# Design review: a nanobody against a Sphingopyxis DUF6894 protein

Target, a DUF6894 domain-containing protein from Sphingopyxis: MPRYFFHSSSGQRELDDEGVELRDTDAARVEAARYAGHLLGDNPELINDVDTLRVEVTDEDGCLCCAVLVATVDARRKIERPSPQV

Starting nanobody (VHH): EVQLVESGGGLVQPGGSLTLSCAASGSISSFDYLAWYRQAPGKKRELVAGIYKNGDTTYMDSVKGRFTISRDNAKNSVYLQMNSLRAEDTAVYYCAAREYSNSRLRQYWGQGTLVTVSS

The site on the target combines helical residues (E31, R34, Y35, H38, L39), strand residues (F6, S8) and loop residues (M1 and the acidic stretch from E14 to L22). Numbering is sequential along each chain and follows no antibody scheme.

All structures and binding outcomes here are computational estimates, and none has been measured. Each mutant is built on and compared with the template, the best design so far. The first template is the starting nanobody, which cannot be placed reliably on the target.

## 1. R106N and Q107S

Two CDR3 residues with no assignable contacts become smaller and neutral. The predicted effect is negative. The mutant also lacks a reliable pose, so contacts cannot explain the result.

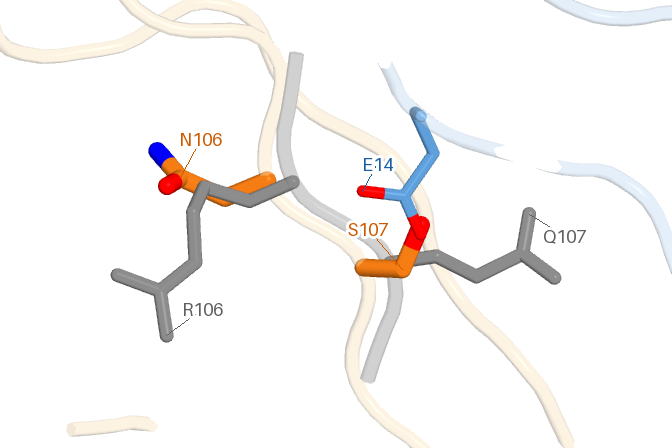
R106N and Q107S near target E14, with the old binder laid onto the new pose, old side chains in gray, new ones in orange and target residues in blue. In every panel, a dashed line is a polar contact in that particular model; the text follows the consensus of the predictions, so the two can differ.

## 2. Y100L and N102D

CDR3 loses an aromatic ring and gains an acid, at positions whose partners are unknown. Together the mutations are predicted to destabilize the complex. Placement remains uncertain, and so does the cause.

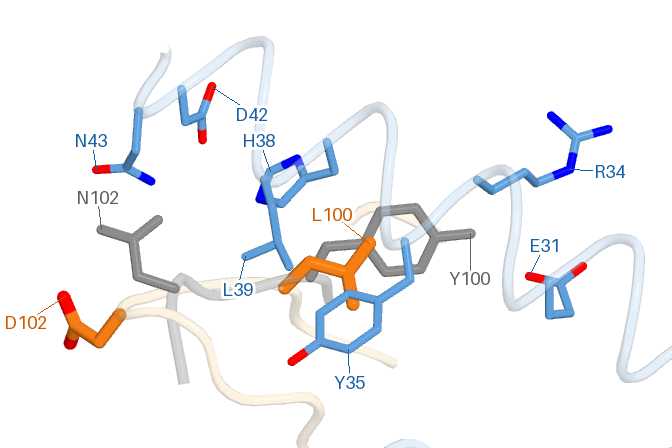
Y100L and N102D with target residues including E31, R34, Y35 and H38.

## 3. S101D, R104K and L105E

These mutations add two acids to the still unplaced CDR3 and exchange one base for another. Their predicted effect is negative. No dependable pose emerges, although extra negative charge may be a poor match for an acidic site.

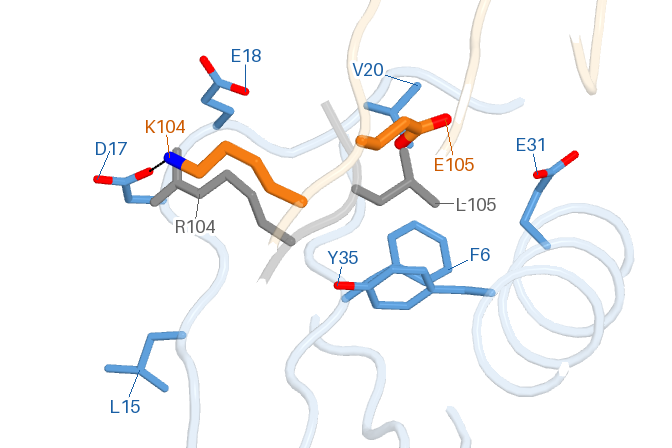
R104K and L105E with target residues including F6, E18, V20, E31 and Y35.

## 4. Y100K, S101F and R104A

The aromatic side chain shifts one place along CDR3, and a positive charge moves from 104 to 100. None of the old residues has a defined partner. The mutant is predicted to destabilize the complex, and its model is too uncertain to suggest why.

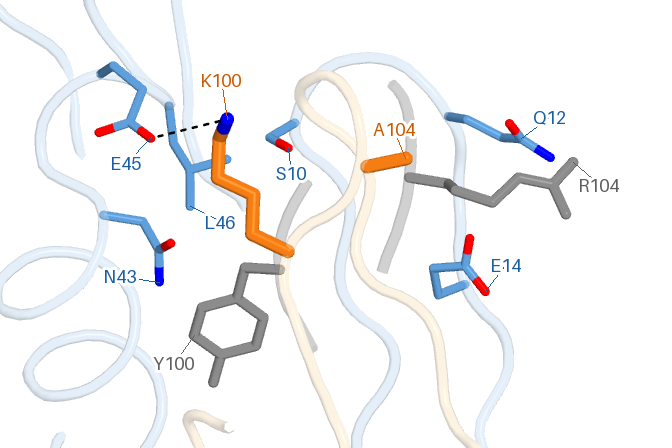
Y100K and R104A, with the old binder laid onto the new pose, near target residues including S10, Q12, E14 and N43.

## 5. R104G and L105I

In CDR3, R104 loses its side chain and L105 becomes its β-branched isomer; neither has established contacts. The pair is predicted to stabilize the complex greatly, and this mutant becomes the template.

A well-defined pose now appears. The G104 backbone hydrogen-bonds to target Y35, while I105 nestles among target F6, V20, E31 and Y35. Glycine plausibly lets the loop lie close enough for isoleucine to fill this largely hydrophobic patch, but the two contributions cannot be separated.

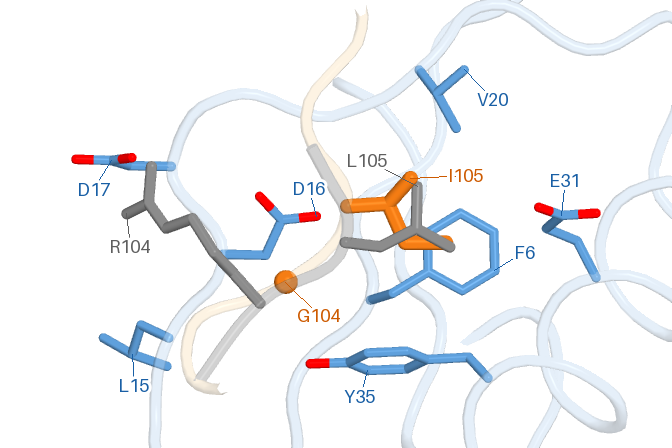
R104G and L105I with target residues including F6, D16, V20, E31 and Y35.

## 6. N102H, G104A and I105T

In the template, the backbones of N102 and G104 hydrogen-bond to target S8 and Y35 respectively, and I105 fills the hydrophobic patch. The predicted effect of replacing all three is strongly negative, and the pose becomes unreliable. Threonine brings a hydroxyl to a nonpolar spot and alanine may crowd the loop, though histidine could also contribute.

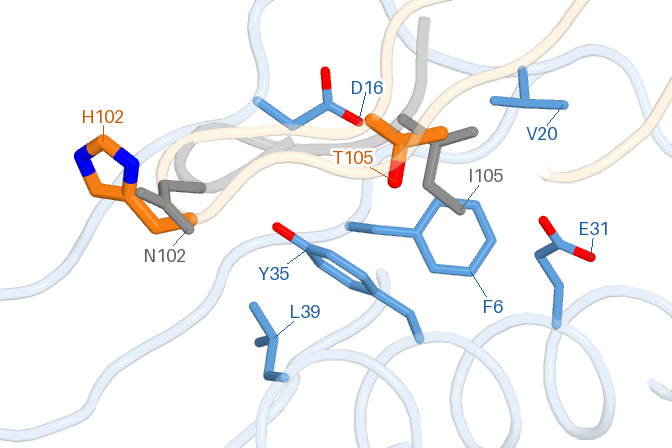
N102H and I105T with target F6, D16, V20, E31, Y35 and L39.

## 7. S103K and I105Y

Binder S103 only brushes target E14, L15, D16 and Y35, whereas I105 sits against F6, V20, E31 and Y35. These mutations are predicted to destabilize the complex severely. No reliable pose remains, perhaps because tyrosine is too large for the space isoleucine occupies. The lysine's share is unknown.

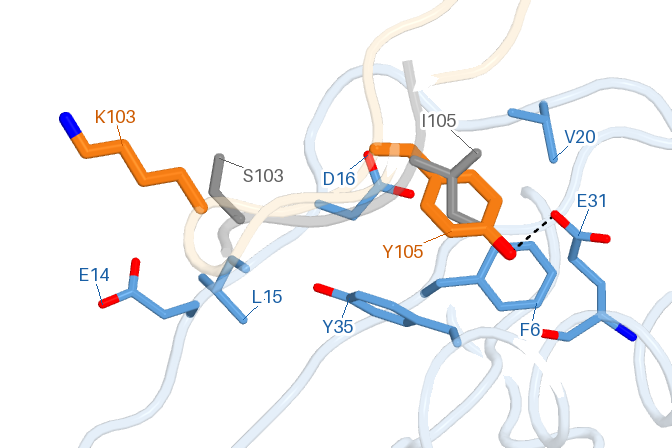
S103K and I105Y with target residues including F6, E14, V20 and Y35.

## 8. K53A and R98V

K53 in CDR2 has no consistent partner, while R98 in CDR3 lies against target V20 and forms a salt bridge with E31. Removing both bases has a large negative predicted effect and leaves the pose undefined. Valine cannot form that bridge, which is a likely cause, though losing two positive charges may also reduce general attraction to the acidic site.

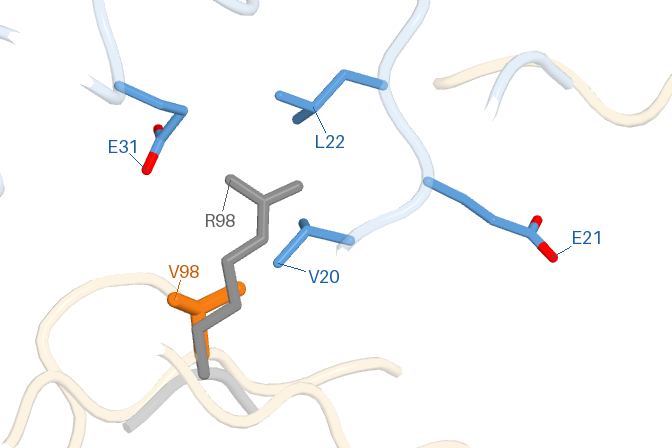
R98V with target V20, E21, L22 and E31.

## 9. Y100R and S101T

Binder Y100 hydrogen-bonds to target E31 and rests along the helix on E31, R34, Y35 and H38. The S101 backbone bonds to target Y35. The mutant is predicted to destabilize the complex markedly and can no longer be placed with confidence. Arginine is the likelier cause, since it removes the ring and would put a positive charge beside target R34.

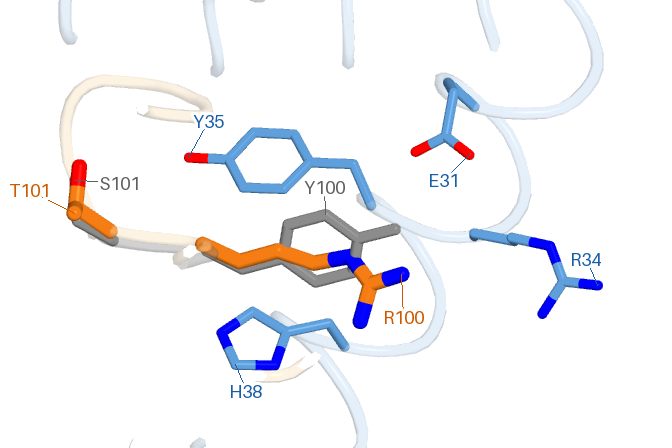
Y100R and S101T with target E31, R34, Y35 and H38.

## 10. Y52A and G104V

Y52 in CDR2 hydrogen-bonds to target E31 and leans on R34, and G104 bonds through its backbone to target Y35. The predicted effect is strongly negative.

A52 hardly reaches target R34, while V104 keeps the backbone bond and meets target E18. Binder Y33 and R45 gain packing against target R34 and M1 respectively. However, the salt bridges from binder R45 to target E21 and binder D56 to target R34 disappear, and binder R98 leaves target V20 and approaches the like-charged R34. The missing ring, the added bulk or both may be shifting the whole interface.

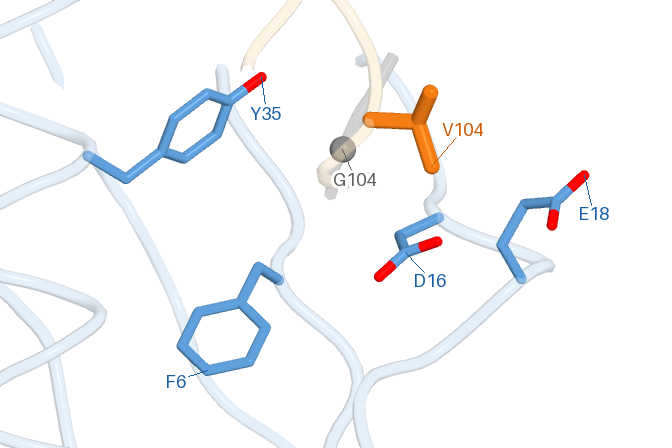
G104V with target F6, D16, E18 and Y35.

## 11. R98Y and S103K

Binder R98 pairs with target E31 and touches V20, while S103 skims the acidic loop and target Y35. This combination is predicted to destabilize the complex.

Y98 retains the contact with target V20 but offers E31 only a neutral hydrogen bond, and K103 finds no salt bridge. Binder Q107 gains a bond to the target E21 backbone, yet Y100 loses packing against target E31, and I105 against both E31 and Y35. The lost charge pair and looser packing probably outweigh the gain.

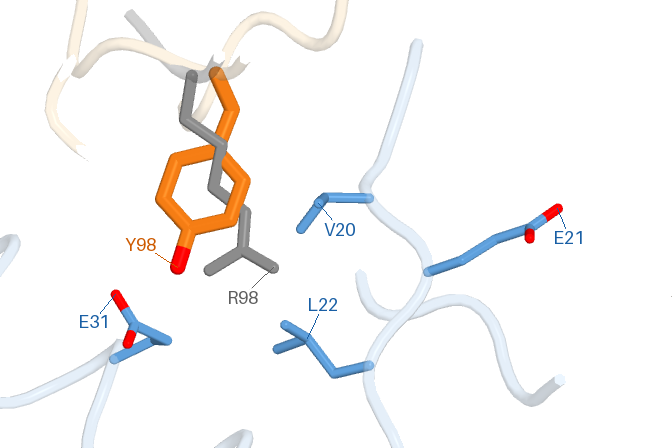
R98Y with target V20, E21, L22 and E31.

## 12. T58E and S101T

T58 in CDR2 makes no lasting contact, and S101 reaches target Y35 through its backbone. The predicted effect is positive, so both mutations enter the template.

E58 has no consistent partner either, and T101 keeps the backbone bond. Elsewhere, binder R45 settles against target M1 and binder Q107 bonds to the target E21 backbone, while Y52 loses its bond to target E31. Threonine's branching may steady CDR3, but the direct contacts do not explain the gain.

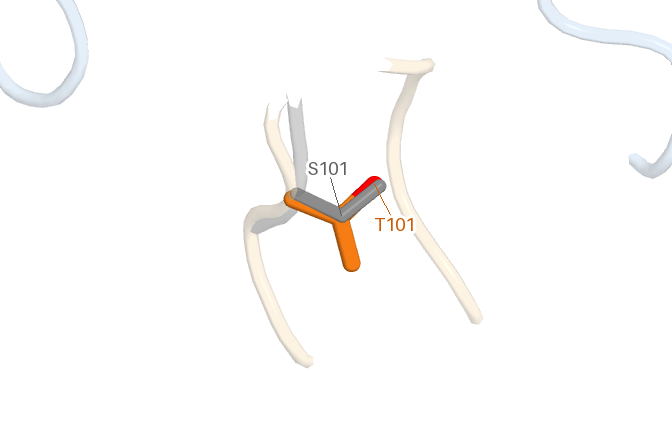
S101T, with no target residue close enough to be drawn.

## 13. T101P and G104A

Both old CDR3 residues hydrogen-bond to target Y35 through their backbones. Replacing them is predicted to destabilize the complex greatly, and the pose loses definition. Proline removes a backbone NH and alanine disfavors conformations open to glycine, so either could distort the loop around target Y35.

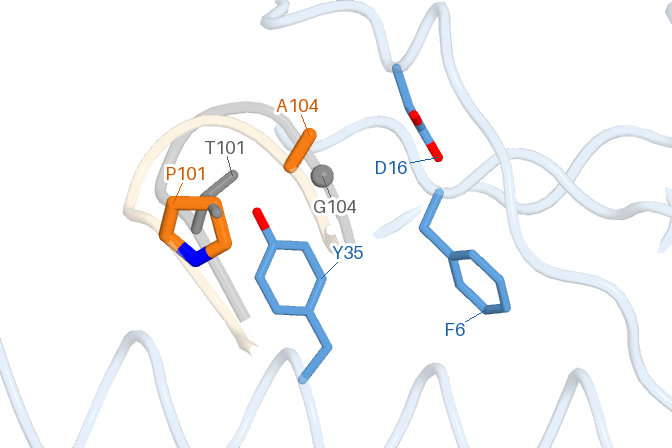
T101P and G104A with target F6, D16 and Y35.

## 14. N102P, G104T and I105L

In the current template, N102 grazes target S8, E14, Y35, L39 and N43. G104 bonds to target Y35, and I105 occupies the hydrophobic patch. The predicted effect is large and negative.

New contacts nevertheless form. The P102 backbone bonds to target S8, T104 adds bonds to target D16 and the F6 backbone, and L105 keeps isoleucine's partners. Framework Y37 and R45 also gain bonds to the target backbone. Against this, binder R106 loses its salt bridge and packing with target E18, and binder R45 nears the like-charged target R3. The added hydrogen bonds apparently cannot offset poorer charge pairing and possible loop strain.

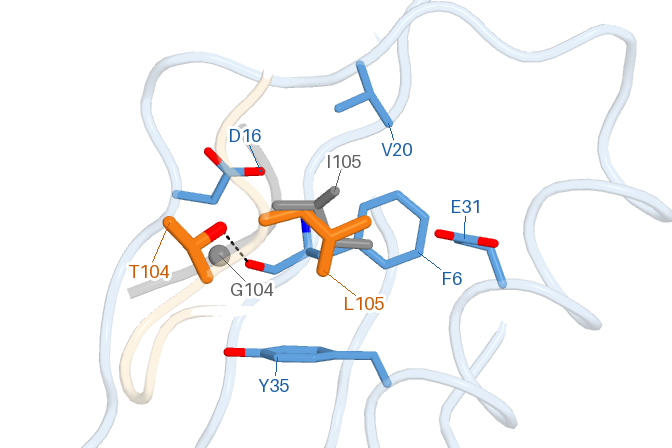
G104T and I105L with target F6, D16, V20, E31 and Y35.

## 15. Y100Q and T101Y

Binder Y100 spans target E31, R34, Y35 and H38, and the T101 backbone bonds to Y35. The mutations are predicted to destabilize the complex substantially.

Q100 still hydrogen-bonds to target E31 and adds a backbone bond to H38, but packs only against Y35 and H38. Y101 keeps its backbone bond and N102 gains packing with target L39, while binder D56 loses its bridge to target R34. This suggests that the ring's broad surface at 100 matters beyond its hydrogen bond, although bulk at 101 may also hurt.

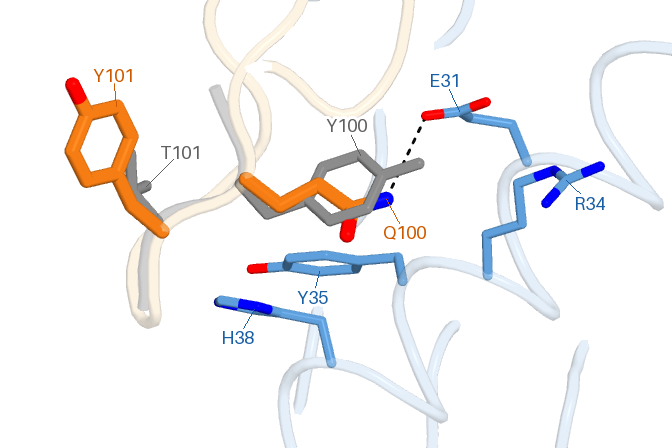
Y100Q and T101Y with target E31, R34, Y35 and H38.

## 16. L34V, N102S and S103R

Binder L34 in CDR1 has no persistent target contact, and N102 and S103 make only glancing ones, including with target E14 and Y35. The mutant is predicted to stabilize the complex and becomes the template.

R103 forms a salt bridge with target E14, while binder V34 and S102 remain about as uninvolved as their predecessors. Binder Y52 regains its bond to target E31, and binder R45 loses its packing against target M1. The new bridge is the most visible explanation, and arginine may reach a partner that lysine fails to engage in mutant 11. The accompanying mutations differ, so this remains an inference.

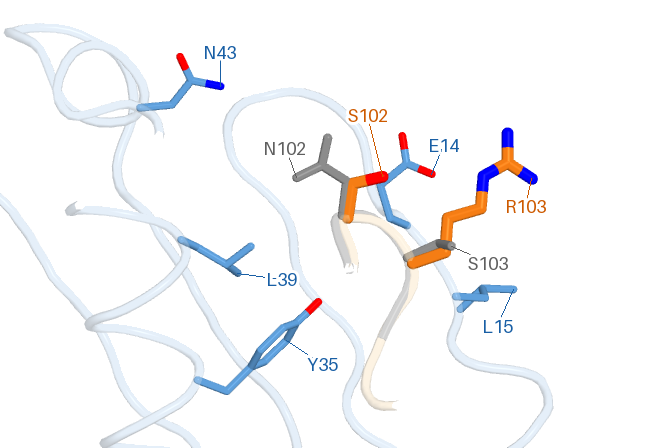
N102S and S103R with target E14, L15, Y35, L39 and N43.

## 17. T101S and I105L

The T101 backbone bonds to target Y35, and I105 contacts target F6, V20, E31 and Y35. These conservative mutations have a negative predicted effect. Both new residues keep the same partners, but Y100 loses packing against target E31. Each mutation removes a β-branch, which may loosen the loop.

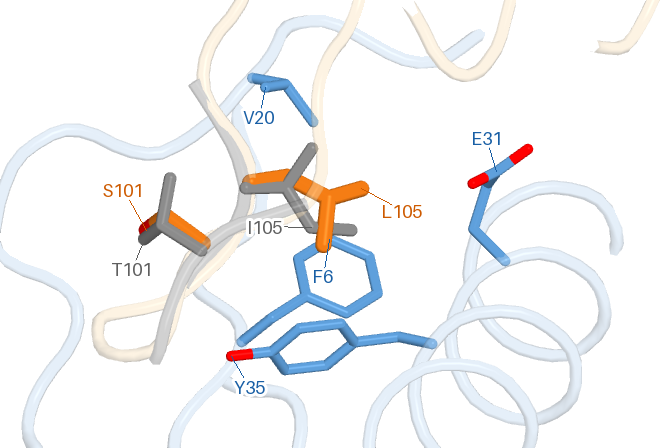
T101S and I105L with target F6, V20, E31 and Y35.

## The final design and what this target favors

Mutant 16 is the best overall. It carries L34V, T58E, S101T, N102S, S103R, R104G and L105I, has a confidently modelled interface, and is predicted to stabilize the complex greatly relative to the start.

Final nanobody: EVQLVESGGGLVQPGGSLTLSCAASGSISSFDYVAWYRQAPGKKRELVAGIYKNGDTEYMDSVKGRFTISRDNAKNSVYLQMNSLRAEDTAVYYCAAREYTSRGIRQYWGQGTLVTVSS

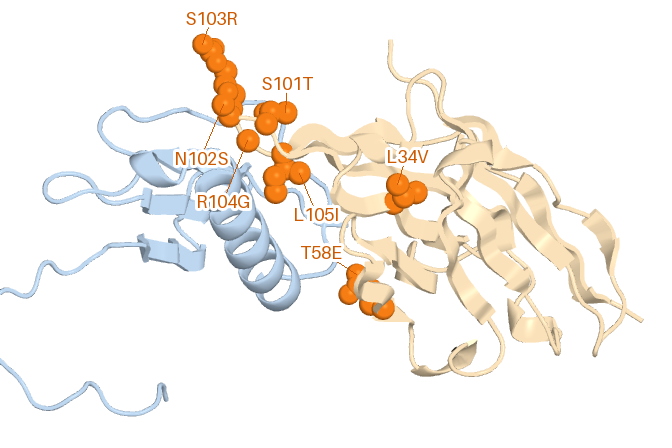
The final complex, with the target in pale blue, the binder in pale orange and side chains that differ from the start as orange spheres.

The predictions favor a CDR3 fitted closely around target Y35. It has tyrosine at 100 to cover the helix, threonine at 101 and glycine at 104 making backbone hydrogen bonds, and isoleucine at 105 against target F6 and V20.

Complementary charges surround this core. Binder R98 pairs with target E31, R103 with E14, R106 with D16 and E18, framework R45 with E21, and D56 with R34. Binder Y52 supports the helix contact, Q107 holds the target E21 backbone, and framework Y37 and W109 rest against target M1.

The predictions disfavor mutants that add a side chain at 104, lose the tyrosine at 52 or 100, remove the charge at 98, put proline at 101, or replace isoleucine at 105, even with leucine. Every mutant changes several residues at once, so each of these positional preferences is inferred from combinations.